The target was a HEPN domain-containing protein from Paenibacillus.

Target sequence: MRYSEATKLLLKKSEGSFQSAKTDIENQIYDRAVSSLYYSAFQAVTAYMLHKEIRSKSHTQVRSFVNNELIRPGLISIELGKMYNKLMDMRSDADYSDTVTFTKDQVERLFEKVREFNLSIRNII

Starting nanobody, numbered sequentially along the chain: DVQLQASGGGSVQAGGSLRLSCVASQNIFDFFAMGWYRQVPGSQRERVALITDGKTKYAGSVEGRFTISRDNAKNSIYLQMNNLKPEDSAVYYCRASDEHYYWGQGTQVTVSS

Co-folded model of the target and the binder:
Amino acid sequence: MRYSEATKLLLKKSEGSFQSAKTDIENQIYDRAVSSLYYSAFQAVTAYMLHKEIRSKSHTQVRSFVNNELIRPGLISIELGKMYNKLMDMRSDADYSDTVTFTKDQVERLFEKVREFNLSIRNII
Amino acid sequence: DVQLQASGGGSVQAGGSLRLSCVASQNIFDFFAMGWYRQVPGSQRERVALITDGKTKYAGSVEGRFTISRDNAKNSIYLQMNNLKPEDSAVYYCRASDEHYYWGQGTQVTVSS
């Protein structure tokens, strides 16, 4: 196996958050689904960073890593990078507004994009 | 297991100032956001201020008068409240968020005319 135990645990945590998002969508709790989807993608990137012996605790530092070390070099597609940035913004909007809502269509599209994102990360670990 | 301890409430006359503190039981750098909410009896909690990694946002009713800040070394956030008005009287709650939401105990702020 190429992965450390810590890397494996983060990938498992990412999968857990992805499944939580699926449950939230099924229960029509779209703001929570957005939070779970963001954390799924965030944890997948964090697992990649840990595998590369790069440690970061800041959400902003992880966002910078995605843009500068994954998207710019072409390791992850520009489309998936734009998805990550938008997802982080939507996650922020969920905290800033009591009345912000996301549509079923928005969240289901994000769900599929996060699946693609997480698979792309696993393929380059 | 996340614990948030809010303090710094009290009584003050209109036009006065107070500073609220919220101490977390863990490194606050790991949260996506932290913030302050307030509630008067019979009403829903309302968002007063939020702070994320590098951004702040305020309710319109407090903008320009209240300032949220963060001290990562002390695992704390603060709310500096200036030019207080009677309508600012409420119980103030600290909140932290990651994938989940965590609430602290309230601290009472009372502003008299």

All structures and effects described here came from computational prediction, and none was measured.

## Round 1: F32Y

The binder's F32, in CDR1, rested against the target's Y38, H59, M88, R91 and S92. With F32Y, predicted affinity fell sharply. The model could not place the variant reliably, but the added hydroxyl may have been hard to accommodate in such close surroundings.

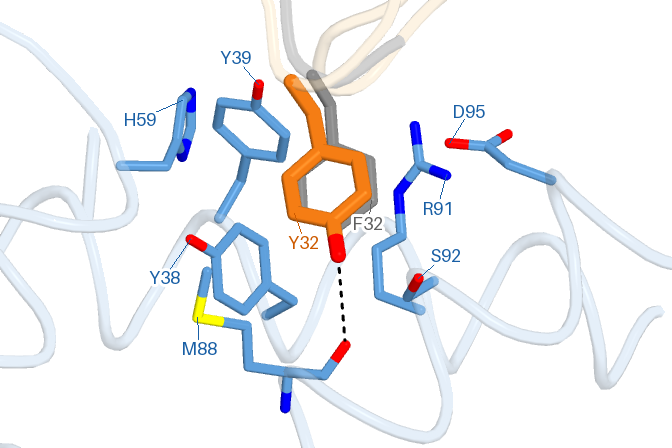
F32Y near target Y38, H59, M88 and R91, with the old side chain gray, the new one orange and target residues blue. In every panel, a dashed line is a polar contact in that particular model; the discussion ignores those that don't recur across predictions.

## Round 2: D98Y/Y101L

In CDR3, the binder's D98 lay against target Y39 and made a backbone hydrogen bond to R91, while Y101 hydrogen-bonded to target D95. D98Y/Y101L was predicted to be damaging. No dependable pose emerged. Leucine cannot replace tyrosine's hydrogen bond, though either mutation could have been responsible.

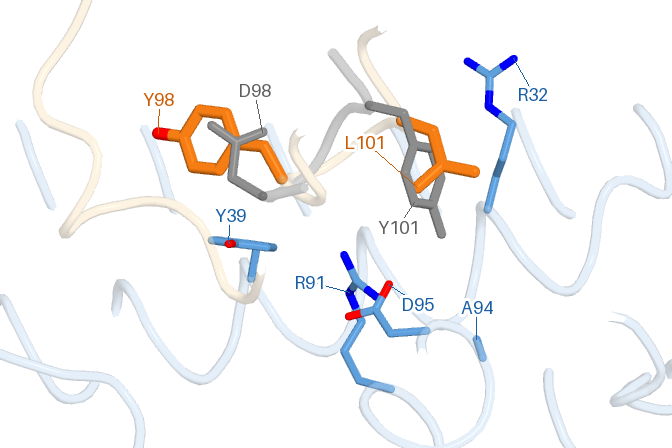
D98Y/Y101L with target Y39, R91 and D95.

## Round 3: F32G/K57F

F32G removed the ring beside target Y38 and M88, and K57F replaced a CDR2 lysine that leaned on target Y96. The variant was expected to be a much weaker binder. Its placement was uncertain. Glycine would presumably leave a cavity, but its effect could not be separated from that of K57F.

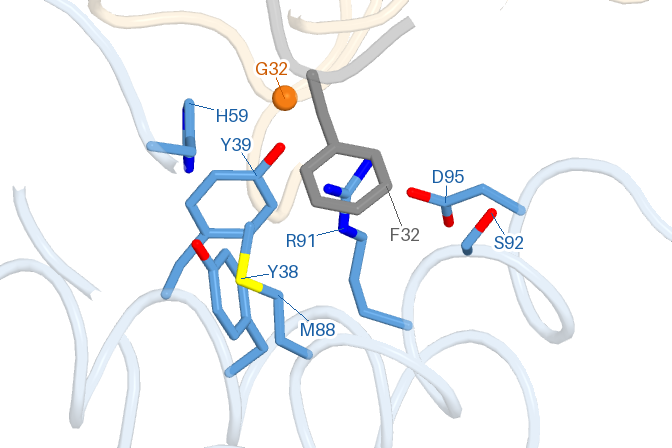
F32G with target Y38, H59, M88 and R91.

## Round 4: D30L/D53N

The binder's D30, in CDR1, only grazed target Y39 and H59, whereas D53, in CDR2, hydrogen-bonded to target S58 and T60. Predicted affinity fell with D30L/D53N. Both mutations removed a negative charge, and without a trustworthy pose neither could be singled out.

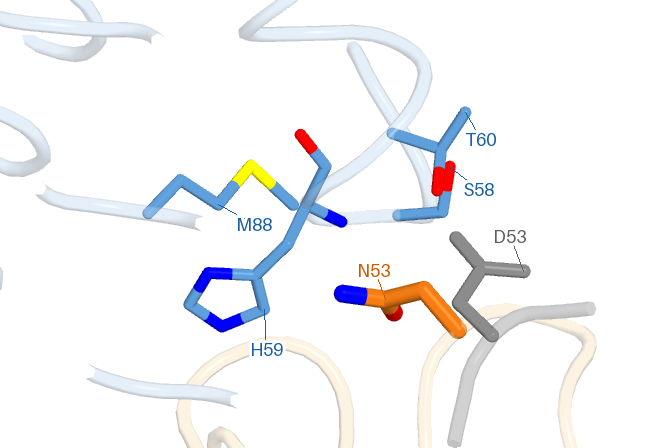
D53N with target S58, H59 and T60.

## Round 5: D30W

D30W put a large aromatic ring in place of the aspartate that skimmed target Y39 and H59. This was predicted to be highly advantageous, and the variant became the incumbent.

W30 packed against target L10, F42 and T46, and its backbone hydrogen-bonded to Y39. The neighboring F29 also gained contacts with target F42, S56 and H59. Tryptophan probably covered a largely nonpolar patch that a short, charged side chain had left unused.

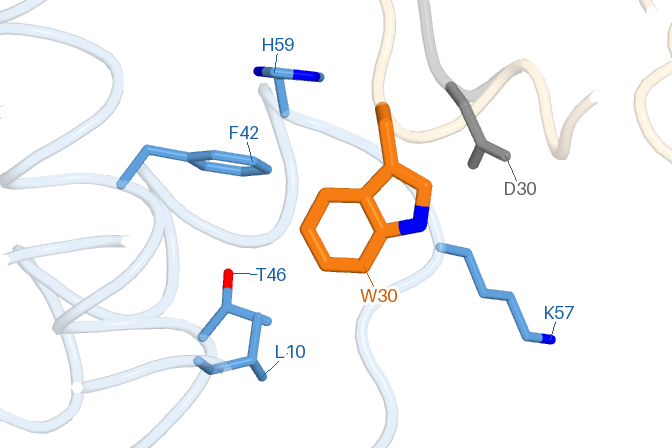
D30W with target L10, F42 and T46.

## Round 6: F32W

In the incumbent, F32 kept its earlier partners and also touched target Y39, with a backbone hydrogen bond to it. Enlarging the ring through F32W made predicted affinity fall steeply. The pose was unreliable, but the result suggested that this site had little room to spare.

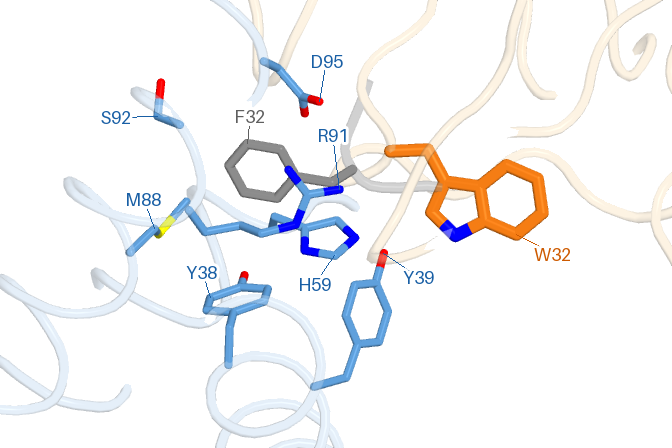
F32W laid onto the earlier design's pose, with target Y38, Y39, H59 and M88.

## Round 7: F29Y

The binder's F29 lay against target F42, S56, K57 and S58, with a backbone hydrogen bond to H59. F29Y was predicted to be tolerated, with about the same affinity, and the incumbent stayed. Y29 retained only the contact with target K57, so the others apparently contributed little.

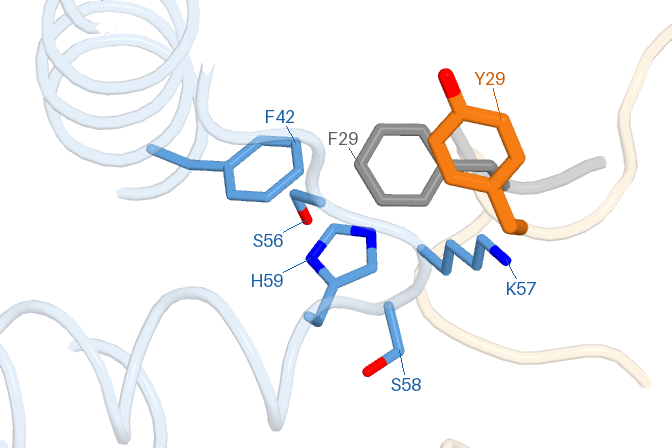
F29Y with target F42, S56, K57, S58 and H59.

## Round 8: F32Y

F32Y returned, now alongside W30, altering the ring surrounded by target Y38, Y39, H59, M88, R91 and S92. The variant was expected to be a weaker binder than the incumbent.

Y32 kept all of phenylalanine's contacts, but the binder's adjacent A33 lost touch with target D95. Partly burying a hydroxyl without a hydrogen-bond partner may have been costly, or it may have nudged the loop.

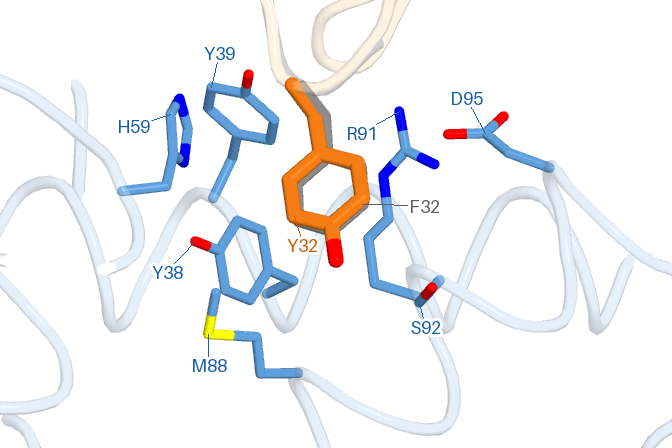
F32Y with target Y38, H59, M88, R91 and D95.

## Round 9: T52S

In CDR2, T52 both touched and hydrogen-bonded to target Y96. Predicted affinity rose with T52S, which joined D30W in the incumbent.

Serine preserved those interactions and added a backbone hydrogen bond to the same tyrosine. Shedding threonine's methyl group probably let the loop settle more closely while keeping the useful hydroxyl.

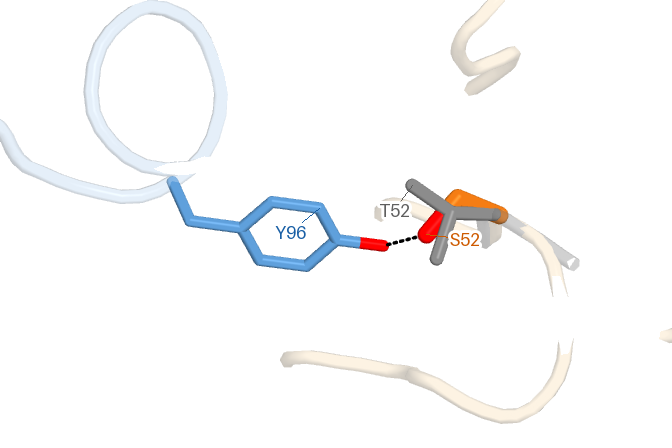
T52S with target Y96.

## Round 10: Y101R

Y101R replaced the CDR3 tyrosine that hydrogen-bonded to target D95. It was predicted to be severely damaging.

An arginine might seem a natural partner for aspartate, yet R101 made no lasting contact with the target. The binder's R95 also lost its salt bridge to target D95, and F31 its backbone hydrogen bond to target H59. A second positive charge may have disturbed an arrangement that already had one.

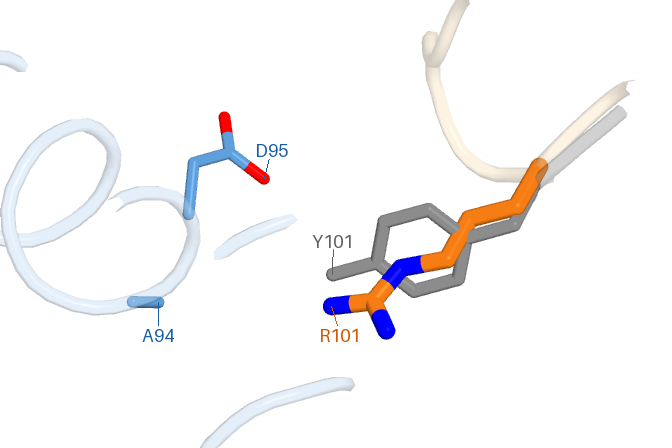
Y101R with target A94 and D95.

## Round 11: D53N

The binder's D53 sat against target S58, H59 and T60, hydrogen-bonding to the backbone of the latter two and to T60's side chain. With D53N alone, predicted affinity fell a long way.

No reliable pose was found. Asparagine is similar in size but trades a charged oxygen for a hydrogen-bond donor, which likely suited this site poorly if the carboxylate had been accepting bonds from backbone amides and a hydroxyl.

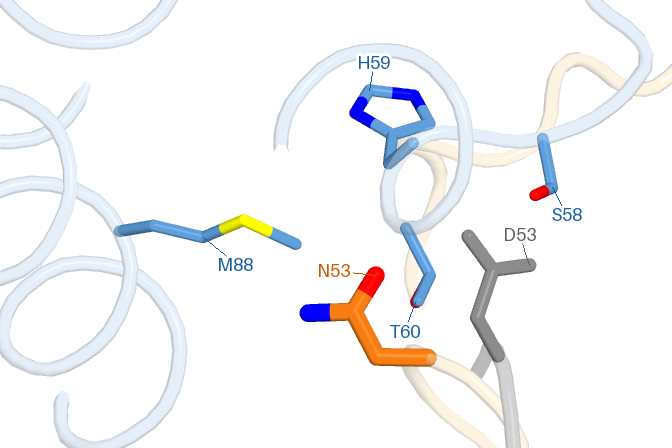
D53N laid onto the earlier design's pose, with target S58, H59 and T60.

## Round 12: F31H/D98N

The backbone of F31, in CDR1, hydrogen-bonded to target H59. The binder's D98 made backbone bonds to target S35 and R91 and touched Y39. F31H/D98N was expected to be a far weaker binder. The complex was too uncertain to interpret, and the earlier contacts did not explain the loss, since backbone bonds can in principle survive a change of side chain.

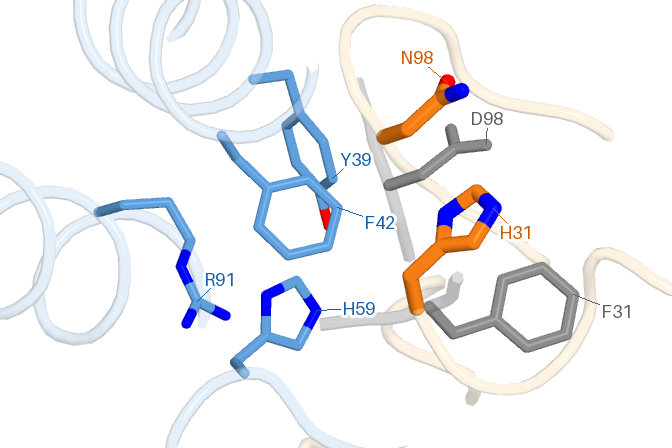
F31H/D98N with target Y39, F42, H59 and R91.

## Round 13: S97M

The small S97, in CDR3, hydrogen-bonded to target R91 and D95. S97M was predicted to be very damaging.

Methionine merely brushed target Y39, R91 and D95, while the binder's A33, R95 and Y101 all lost their contacts with D95. A longer side chain with no hydroxyl seemed to disrupt the whole polar network around that aspartate.

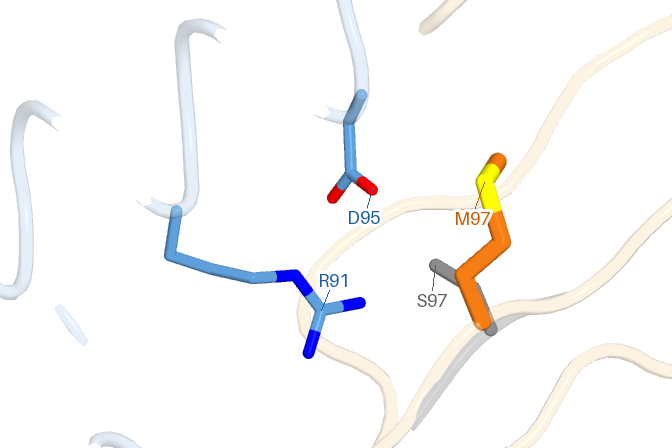
S97M with target R91 and D95.

## Round 14: F29K/D53T

F29K/D53T changed both the ring lying along target F42 and S56 to S58 and the aspartate bonded to target H59 and T60. Predicted affinity fell heavily.

K29 made only glancing contacts. T53 still touched target S58 and T60 but kept just a backbone hydrogen bond to T60. The binder's W30 and F31 lost target L10 and H59, respectively, although E99 gained a bond to S35. Losing the carboxylate fitted round 11, but lysine beside target K57 could also have been unfavorable.

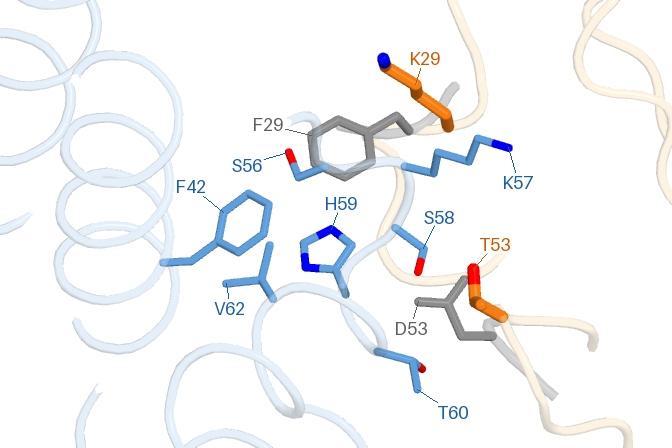
F29K/D53T with target F42, K57, S58, H59 and T60.

## Round 15: F29Y/D98E

F29Y again altered the ring near target F42 and K57, while D98E lengthened the binder's acidic side chain beside target Y39, at a position whose backbone bonded to S35 and R91. The pair was expected to give a stronger binder, and both mutations entered the incumbent.

Y29 touched only target K57, and E98 kept Y39 and R91. The binder's E99 gained hydrogen bonds to target S35 and S36, and D53 gained one to S58, while W30, F31 and A33 lost contacts with target L10, H59 and D95, respectively. Because F29Y had been neutral earlier, D98E was the likelier contributor, perhaps by repositioning E99, but it was never tested alone.

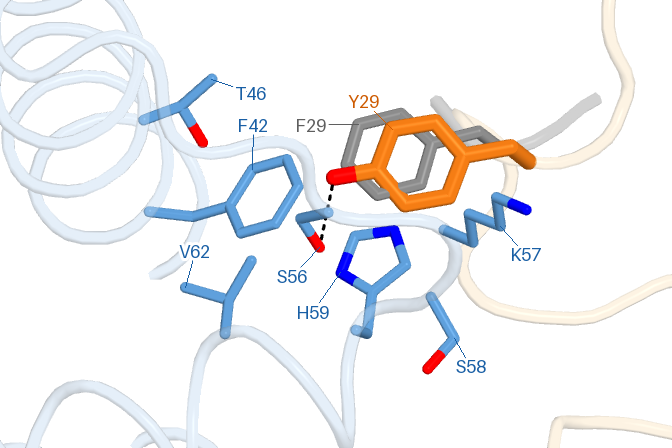
F29Y with target F42, S56, K57, S58 and H59.

## Round 16: E98F

The binder's E98 rested on target Y39, with a backbone hydrogen bond to R91. E98F was predicted to be damaging.

F98 kept both interactions and added a backbone bond to target S35, and Y29 and W30 regained some contacts. However, the binder's E99 lost its hydrogen bonds to target S17 and S36. Those polar interactions may have been worth more than the added packing.

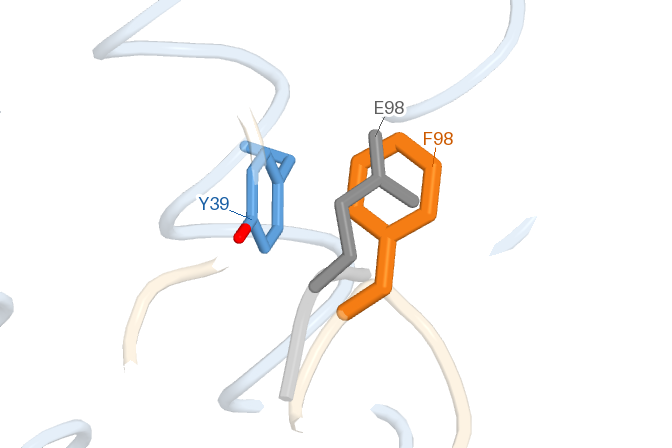
E98F with target Y39.

## Round 17: R95Y

The binder's R95, in CDR3, formed a salt bridge with target D95. Predicted affinity fell with R95Y.

Y95 hydrogen-bonded to that aspartate, but the binder's Y101 stopped doing so. Added contacts from W30 to target Y39 and Q43, and from A33 to target D95, apparently could not compensate for the lost charge pairing.

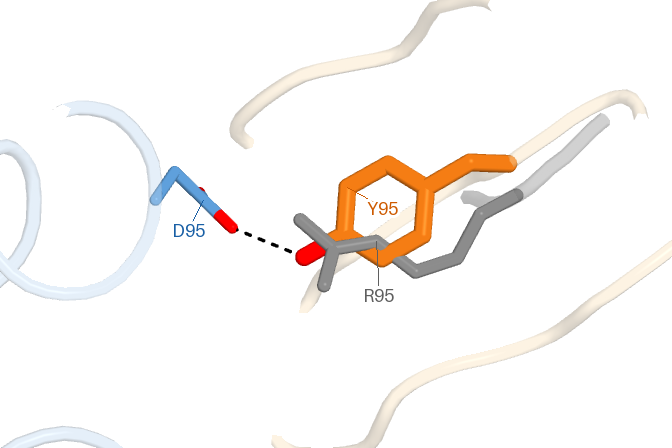
R95Y with target D95.

## What the predictions favored

The best design came from round 15 and carried F29Y/D30W/T52S/D98E. Its interface was modelled with confidence, and it was expected to be a much stronger binder than the starting nanobody.

Final sequence: DVQLQASGGGSVQAGGSLRLSCVASQNIYWFFAMGWYRQVPGSQRERVALISDGKTKYAGSVEGRFTISRDNAKNSIYLQMNNLKPEDSAVYYCRASEEHYYWGQGTQVTVSS

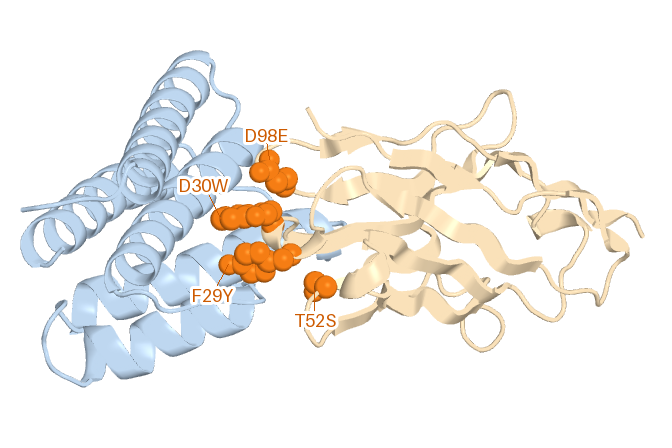
The final complex, with the target pale blue, the binder pale orange and side chains that differ from the start as orange spheres.

In CDR1, the predictions favored tryptophan at binder position 30, covering target F42 and T46, and phenylalanine at 32, where both tyrosine and tryptophan fared worse. Position 29 accepted phenylalanine or tyrosine.

In CDR2, they favored a small hydroxyl-bearing side chain at 52, against target Y96, and aspartate at 53, facing target S58 and T60. The binder's L50, K55 and K57 also lay against Y96, and its framework R47 formed a salt bridge with target D98, though none of these was tested alone.

In CDR3, they favored arginine at 95, serine at 97 and tyrosine at 101, all engaging target D95. An acidic residue was preferred at binder position 98, with glutamate in the best design, beside the E99 that reached target S17 and S36.

The changes to avoid, according to these predictions, were enlarging the binder's F32, neutralizing its D53, placing an aromatic ring at its position 98, and adding bulk or a second arginine to the network around target D95.